A binder at this site has to make close contact with a surface where acidic and basic side chains lie among small hydrophobic patches and exposed backbone, and burying any polar group costs it its water. The target is a cupin domain-containing protein from Bacillota, and the binder is a 126-residue nanobody. All structures and binding outcomes here are computed predictions, not measurements.

Target sequence: MVKRPEDMRKESIHELKGGRGTIELEHFFEEEDFCGKGRLYGISIIHPGDSIGMHRHEGEQEAYFILEGEAHYNDNGREVQLNPGDFTLCRDGESHAIANQGDTDLKYVAMIMYT

Starting nanobody: EVQLVESGGGLVQPGGSLRLSCAASGRTDSIFYMAWYRQAPGKGRELVAGIFDNGNTDYADSVKGRFTISRDNAKNTLYLQMNSLRPEDTAVYYCAAMLAVKAGRSYSDEKDNVYWGQGTLVTVSS

Modelled complex:
């Protein structure tokens, strides 16, 4: 299967996990493509000033890979700046949040796999 | 369901102090993170401070060193001690409680695991 950017399913989520603004998702996988082993694989876009609120994963883990922009990332209560090429893993039982405090779009690959 | 009731807001002069309280009731054993948010007139809601179930805290830069978040687990009550108050701290302060995200549920489920109080007004003015 080859999927072009224009063929990816787009989804907008308002105030995700109590965050600010609207998060844009571009899904690589549909439900069947996960083979029961995950629920998210795609690109997340966070506009300037917007965010995803603090959340904890249970029975799953979430990885980010930063493509463009800068992220203000909260790793289990520890704040850290992320730049393009940086990778994060929020493990089962851990918590994280991500915000765009810059002037350009933040884009990253997001993946949730079941544990 | 989680219900949150804030109290302790009021009018205070610059340099003064206030202590906000948030009483949580209902299914409180699933809460992993509680926080104070605030919304000034004409602005979006912003994080002020948060506290994890393990006691770790985070603070907005604008309040660091002046505000202290704490939680009494026995009473299921969240507190915000606000010292050295400034006019720019004027806002409606909201308590929030977050529950964990469970595997096998839609990530885009619009019913977030976030619960909000009704807010308490803090006015800092001479």
């Amino acid at each position: 299967m080859v999927k072009r950017p224009e063929d990816m399913r787009k989804e907008s989520i308002h105030e995700l996990k109590g965050g600010r603004g609207t998060i844009e998702l571009e899904h690589f996988f549909e439900e069947e493509d996960f083979c029961g082993k995950g629920r998210l694989y795609g690109i997340s876009i966070i506009h300037p000033g917007d965010s995803i609120g603090m959340h904890r994963h249970e029975g799953e883990q979430e990885a980010y890979f930063i493509l463009e922009g800068e992220a203000h990332y909260n790793d289990n209560g520890r704040e850290v700046q992320l730049n393009p090429g940086d990778f994060t893993l929020c493990r089962d039982g851990e918590s994280h949040a991500i915000a765009n405090q810059g002037d350009t779009d933040l884009k990253y690959v997001a993946m949730i796999m079941y544990t | 369901e989680v219900q949150l009731v804030e109290s302790g807001g009021g009018l205070v002069q610059p340099g003064g102090s206030l202590r906000l309280s948030c009483a949580a009731s209902g299914r409180t054993d699933s809460i992993f993170y509680m926080a104070w948010y605030r919304q000034a007139p004409g602005k979006g809601r912003e994080l002020v401070a948060g506290i994890f179930d393990n006691g770790n805290t985070d603070y907005a830069d604008s309040v660091k060193g002046r505000f202290t978040i704490s939680r009494d687990n026995a009473k299921n009550t969240l507190y915000l001690q606000m010292n050295s108050l400034r006019p720019e701290d004027t806002a409606v302060y909201y308590c929030a409680a977050m529950l964990a995200v469970k595997a096998g549920r839609s990530y885009s489920d619009e019913k977030d695991n976030v619960y909000w109080g009704q807010g308490t007004l803090v006015t800092v003015s001479s």

Numbering is sequential along each chain and follows no antibody scheme. Initially, the binder's CDR1 and CDR2 gather around target Met54, while CDR3 runs along the backbone of target Arg56 to Glu58 and reaches a patch containing target Leu16, Leu40 and Ile112. Each step mutates the template, meaning the best binder so far.

Step 1 makes Lys102→Gln in CDR3, where the lysine only brushes target Glu58 and Glu60. The variant is predicted to be about as good a binder as the template, which stays in place. Glutamine makes the same marginal contacts, suggesting that the charge contributes little in this pose.

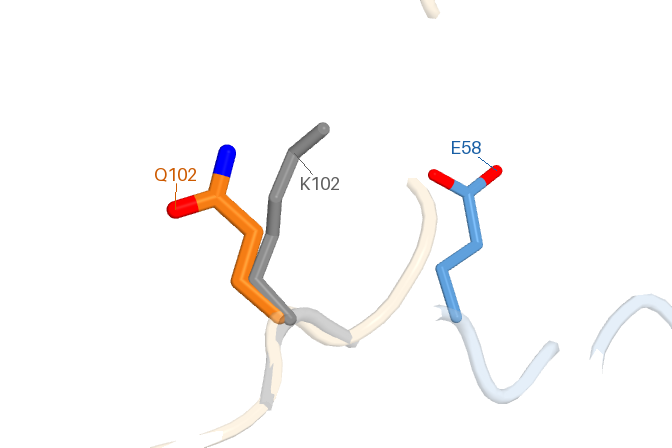
Lys102→Gln beside target Glu58, with the old side chain in gray, the new one in orange and the target in blue. Throughout, dashed lines are the polar contacts of just the one model drawn; the discussion ignores those that don't recur across predictions.

Step 2 combines Met98→Phe + Ala103→Pro in CDR3. The methionine grazes target Lys17 and Met54; the alanine rests on target Gly59 and Tyr114 and shares a backbone hydrogen bond with Glu58. With these mutations, the binder is predicted to grip the target better, and it becomes the template.

Binder Phe98 remains peripheral, while Pro103, lacking an amide hydrogen, gives up the hydrogen bond and adds packing on target Glu60. Binder Val101 now meets target His57, and binder Lys102 settles against target Glu58. Proline may stiffen the loop in a useful shape, although the two mutations cannot be credited separately.

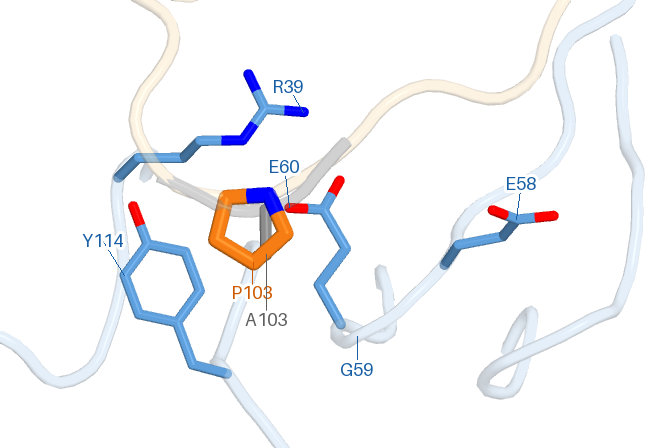
Ala103→Pro with target Arg39, Glu58, Gly59, Glu60 and Tyr114.

Step 3 makes Lys102→Pro, replacing a lysine that now packs against target Glu58 and forms a salt bridge with it. Predicted affinity turns out lower. Proline has no stable target contact, and although binder Pro103 picks up target Glu58, binder Ala100 loses its packing and binder Val101 its backbone bond to target Arg56. Both the lost charge and a distorted backbone may contribute.

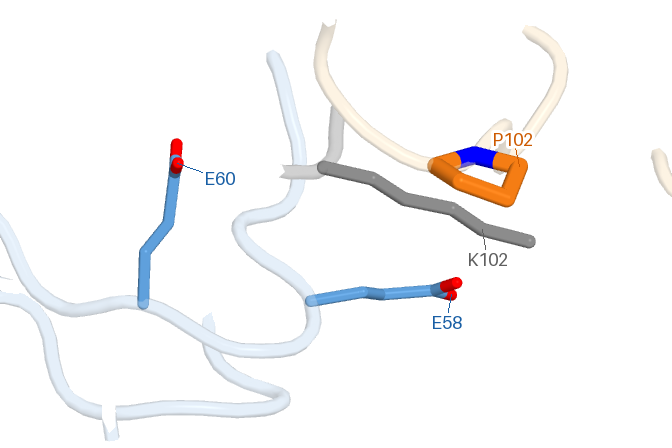
Lys102→Pro with target Glu58 and Glu60.

Step 4 introduces Ala100→Gln at a CDR3 position lying against target Arg56 and Glu58. Modelled binding of this mutant is diminished. Glutamine keeps that packing and adds a hydrogen bond to target Glu58, and binder Tyr107 gains one to target Glu62. However, binder Val101 loses its backbone bonds to target Arg56 and Glu58 and its contact with His57. The longer side chain probably displaces the loop.

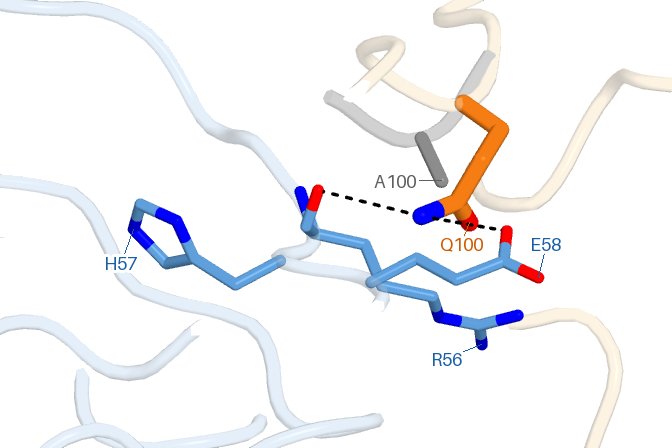
Ala100→Gln with target Arg56, His57 and Glu58.

Step 5 pairs Phe98→Ile + Pro103→Ala. The phenylalanine lightly touches target Lys17 and Met54, and the proline sits on target Gly59, Glu60 and Tyr114. Computed binding drops sharply, and no reliable pose emerges. Since the starting design accommodates alanine at 103, suspicion falls on the β-branched isoleucine, but that mutation is not tested alone.

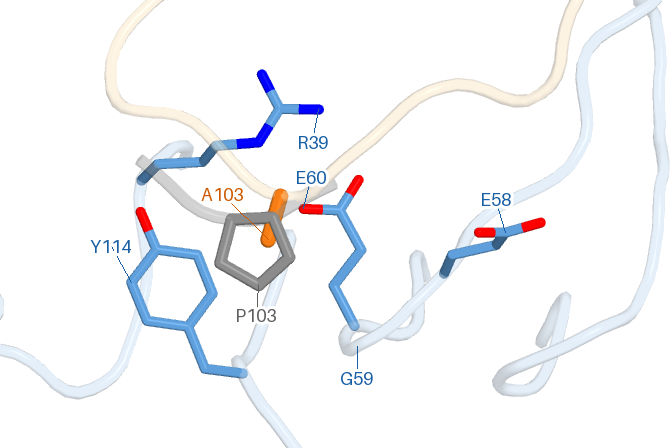
Pro103→Ala with target Arg39, Glu58, Gly59, Glu60 and Tyr114.

Step 6 makes Asp58→Asn + Lys102→Thr. The CDR2 aspartate hydrogen-bonds to target Asn74, and the lysine pairs with target Glu58. This variant is expected to bind more loosely than the template. Asparagine only skims target Asn74, Gly77 and Glu79, threonine finds no steady partner, and binder Val101 loses target His57 and its backbone bond to Glu58. Each mutation removes a polar interaction, so either could be responsible.

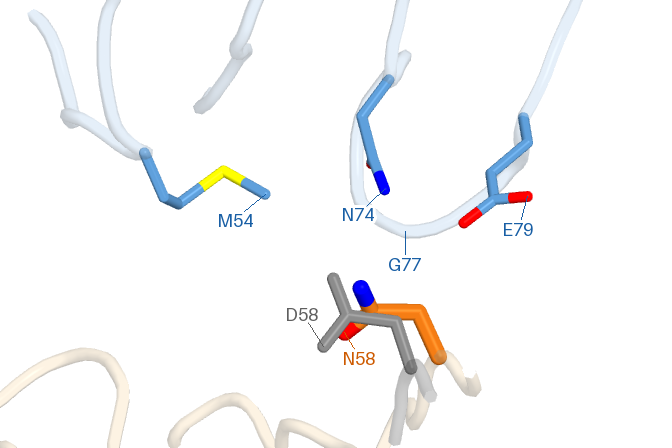
Asp58→Asn with target Met54, Asn74, Gly77 and Glu79.

Step 7 tests Val101→Lys in CDR3. The valine packs against target Lys17 and His57, and its backbone pairs with that of target Arg56 and Glu58. The variant is predicted to be a worse binder than the template. The new lysine barely reaches target Glu58, binder Lys102 loses its salt bridge and binder Ala100 leaves target Arg56, although binder Pro103 gains target Arg39. A long cation probably fits poorly so near target Lys17.

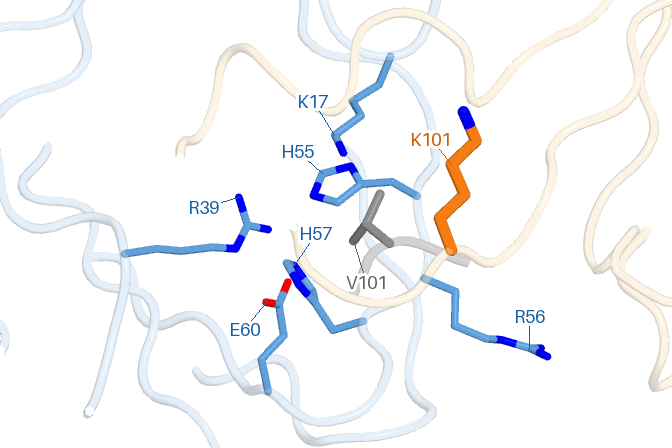
Val101→Lys with target Lys17, Arg39, His55, Arg56, His57 and Glu60.

Step 8 combines Phe32→Gln + Asn113→Asp. The CDR1 phenylalanine covers target Met54, His55 and Arg56, whereas the CDR3 asparagine has no persistent contact. With this pair, the binder is predicted to grip the target far worse. The complex cannot be placed with confidence, so loss of the aromatic ring is a plausible cause that cannot be separated from the added charge.

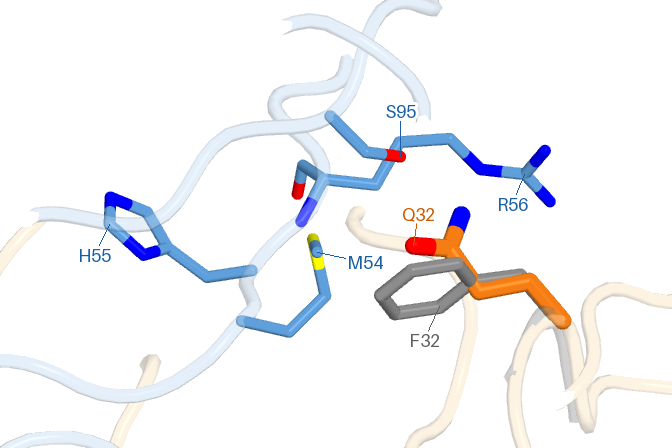
Phe32→Gln laid onto the template's pose, with target Met54, His55, Arg56 and Ser95.

Step 9 makes Ala100→Pro, at the alanine that lies against target Arg56 and Glu58. Predicted affinity turns out higher, and this variant becomes the template. Proline touches the same residues, so the contacts do not explain the gain. Its ring may preorganize the backbone for the neighboring hydrogen bonds, without glutamine's long reach.

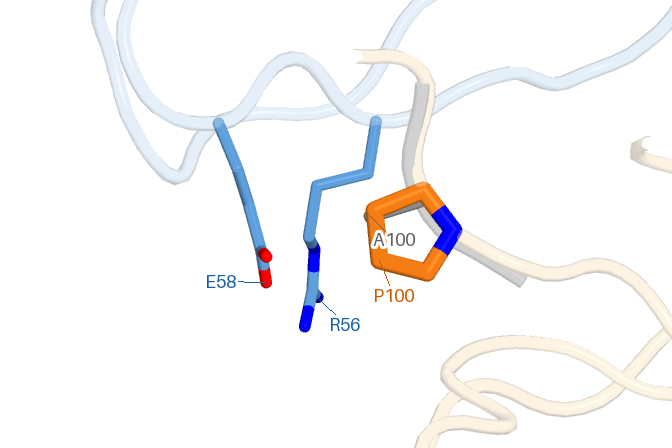
Ala100→Pro with target Arg56 and Glu58.

Step 10 introduces Glu110→Trp in CDR3, where the glutamate leans on target Lys17. Modelled binding of the mutant is diminished. Tryptophan keeps that contact and adds target Leu16, but the extra packing may not repay the removal of a negative charge beside a lysine.

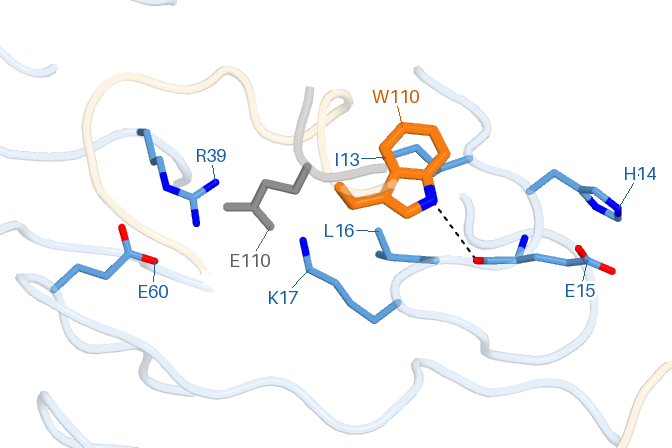
Glu110→Trp with target Ile13 to Lys17, Arg39 and Glu60.

Step 11 makes Phe32→Asn, replacing the ring that covers target Met54, His55 and Arg56. Computed binding drops steeply. Asparagine retains target Arg56 and hydrogen-bonds to Ser95, but leaves Met54 and His55. New contacts from binder Phe52 to target Ser95 and from binder Asn56 to the backbone of target Asn76 do not compensate, suggesting that position 32 needs a broad nonpolar face.

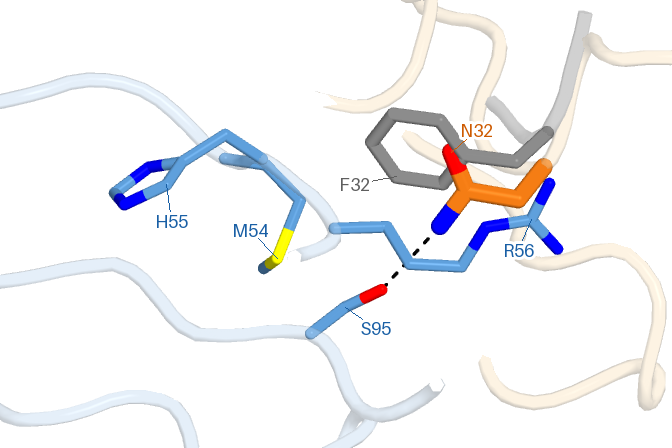
Phe32→Asn with target Met54, His55, Arg56 and Ser95.

Step 12 tests Val101→Gly, removing the side chain that meets target Lys17 and His57. The variant is expected to bind much more loosely. Glycine keeps only the backbone bond to target Arg56, while binder Lys102 parts from target Glu58 and binder Pro103 from target Glu60. Together with the lysine variant, this suggests that a compact hydrophobic side chain holds the segment in register.

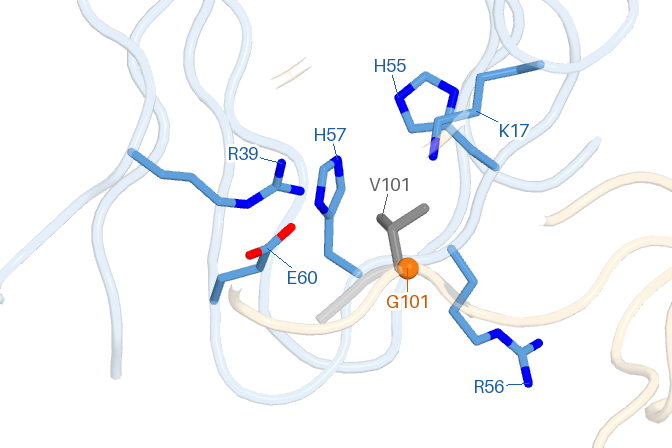
Val101→Gly with target Lys17, Arg39, His55, Arg56, His57 and Glu60.

Step 13 makes Phe98→Glu, at a residue in only glancing contact with target Lys17 and Met54. The variant is predicted to be a far worse binder than the template, and it has no dependable pose. Such slight contacts do not explain the loss. Phenylalanine may instead support the fold of CDR3 in a way that a carboxylate, and perhaps isoleucine, cannot.

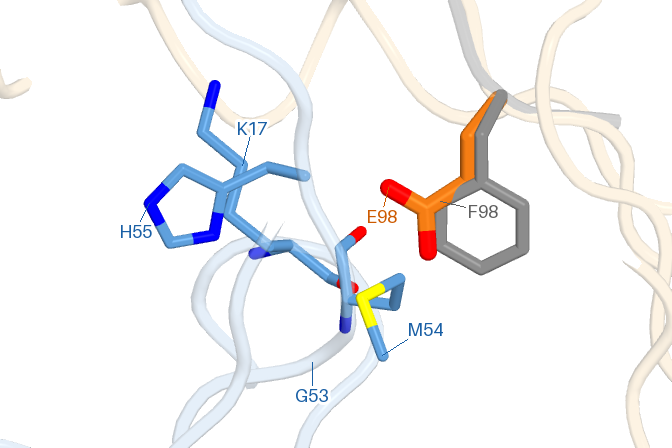
Phe98→Glu with target Lys17, Gly53, Met54 and His55.

Step 14 pairs Lys102→Pro + Asn113→Asp. The lysine forms its salt bridge with target Glu58, and the asparagine now grazes target Lys17. With both mutations, the modelled grip on the target is far worse. Aspartate remains just as marginal, but proline disengages, binder Val101 loses target His57 and its bond to Glu58, and binder Pro103 loses target Glu60. The losses cluster around the proline, though this pair alone cannot establish the cause.

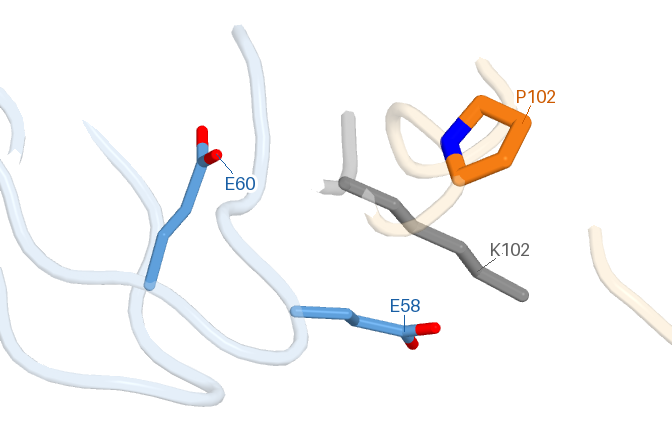
Lys102→Pro in the double mutant, with target Glu58 and Glu60.

Step 15 applies Lys102→Pro alone, replacing the partner of target Glu58 in the template that now carries Pro100. Predicted affinity turns out far lower. The same contacts disappear as in step 14, so the aspartate is not needed for that disruption. Beyond removing the salt bridge, a third proline within four residues may overconstrain the loop.

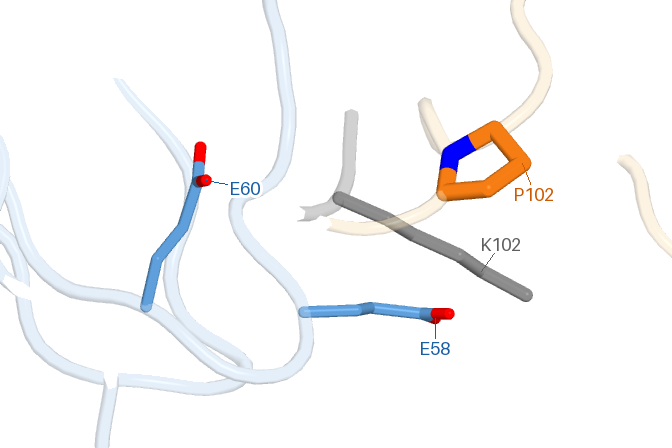
Lys102→Pro as a single mutation, with target Glu58 and Glu60.

Step 16 combines Pro103→Tyr + Tyr107→Trp in CDR3. The proline rests on target Gly59, Glu60 and Tyr114, and the tyrosine on target Ile13, Leu16, Leu25, Leu40 and Ile112. Modelled binding of the mutant is greatly diminished. Binder Tyr103 hydrogen-bonds to the backbone of target Gly59 but leaves Glu60, and the tryptophan misses target Ile112. Binder Val101 also loses target His57, and binder Ser108 its hydrogen bond to target Glu11. Either larger ring could be shifting the loop.

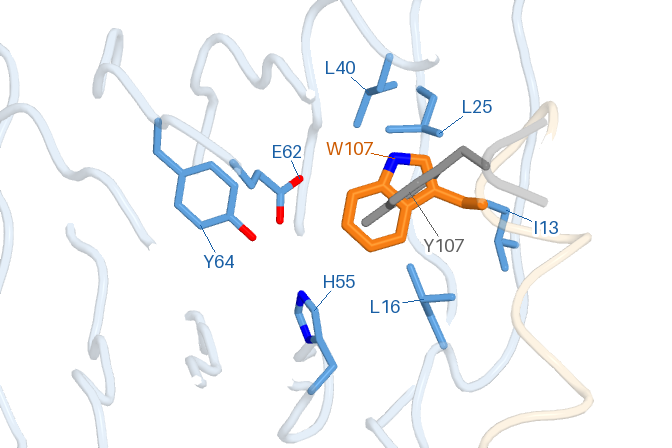
Tyr107→Trp with target Ile13, Leu16, Leu25, Leu40, His55, Glu62 and Tyr64.

Step 17 makes Asn56→Ile + Leu99→Tyr. The CDR2 asparagine brushes target Asn76, and the CDR3 leucine has no stable target contact. Computed binding rises, and the variant becomes the template. Isoleucine only skims target Asn76 and Gly77, and tyrosine makes no lasting contact, so the interface offers little explanation. Either mutation might improve packing within the binder's loops.

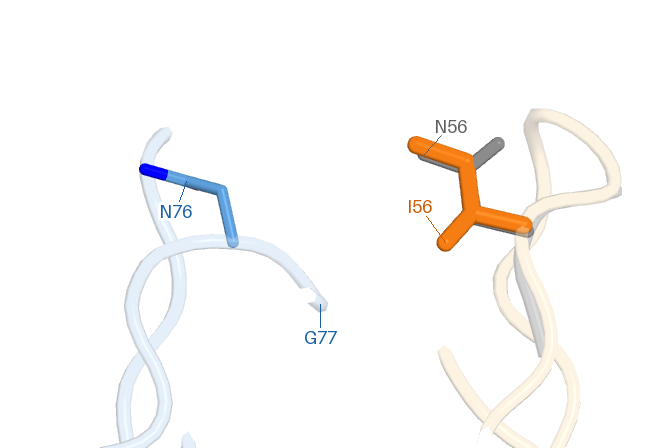
Asn56→Ile with target Asn76 and Gly77.

The best design overall carries Asn56→Ile + Met98→Phe + Leu99→Tyr + Ala100→Pro + Ala103→Pro. It is predicted to bind far better than the starting nanobody, with a confidently modelled interface.

Final nanobody: EVQLVESGGGLVQPGGSLRLSCAASGRTDSIFYMAWYRQAPGKGRELVAGIFDNGITDYADSVKGRFTISRDNAKNTLYLQMNSLRPEDTAVYYCAAFYPVKPGRSYSDEKDNVYWGQGTLVTVSS

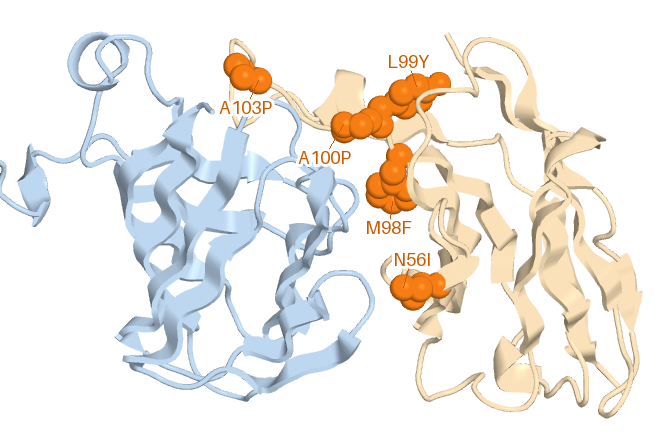
The final complex, with the target in pale blue, the binder in pale orange and side chains that differ from the start as orange spheres.

The predictions favor a binder whose CDR3 pairs its backbone with target Arg56 and Glu58. That segment does best with a compact hydrophobic valine at 101, prolines at 100 and 103, and a lysine at 102 able to reach target Glu58. They also favor an aromatic ring at binder position 32 over target Met54 and His55, phenylalanine at 98, and glutamate at 110 near target Lys17. Binder Tyr107 on the aliphatic patch and binder Asp58 beside target Asn74 appear worth keeping, although each is changed only in a double mutant.

The predictions disfavor small polar side chains at binder position 32, an acid at 98, glutamine at 100, lysine or glycine at 101, proline at 102 and tryptophan at 110. An added side-chain contact is unlikely to help if it costs the backbone pairing at the center of the interface.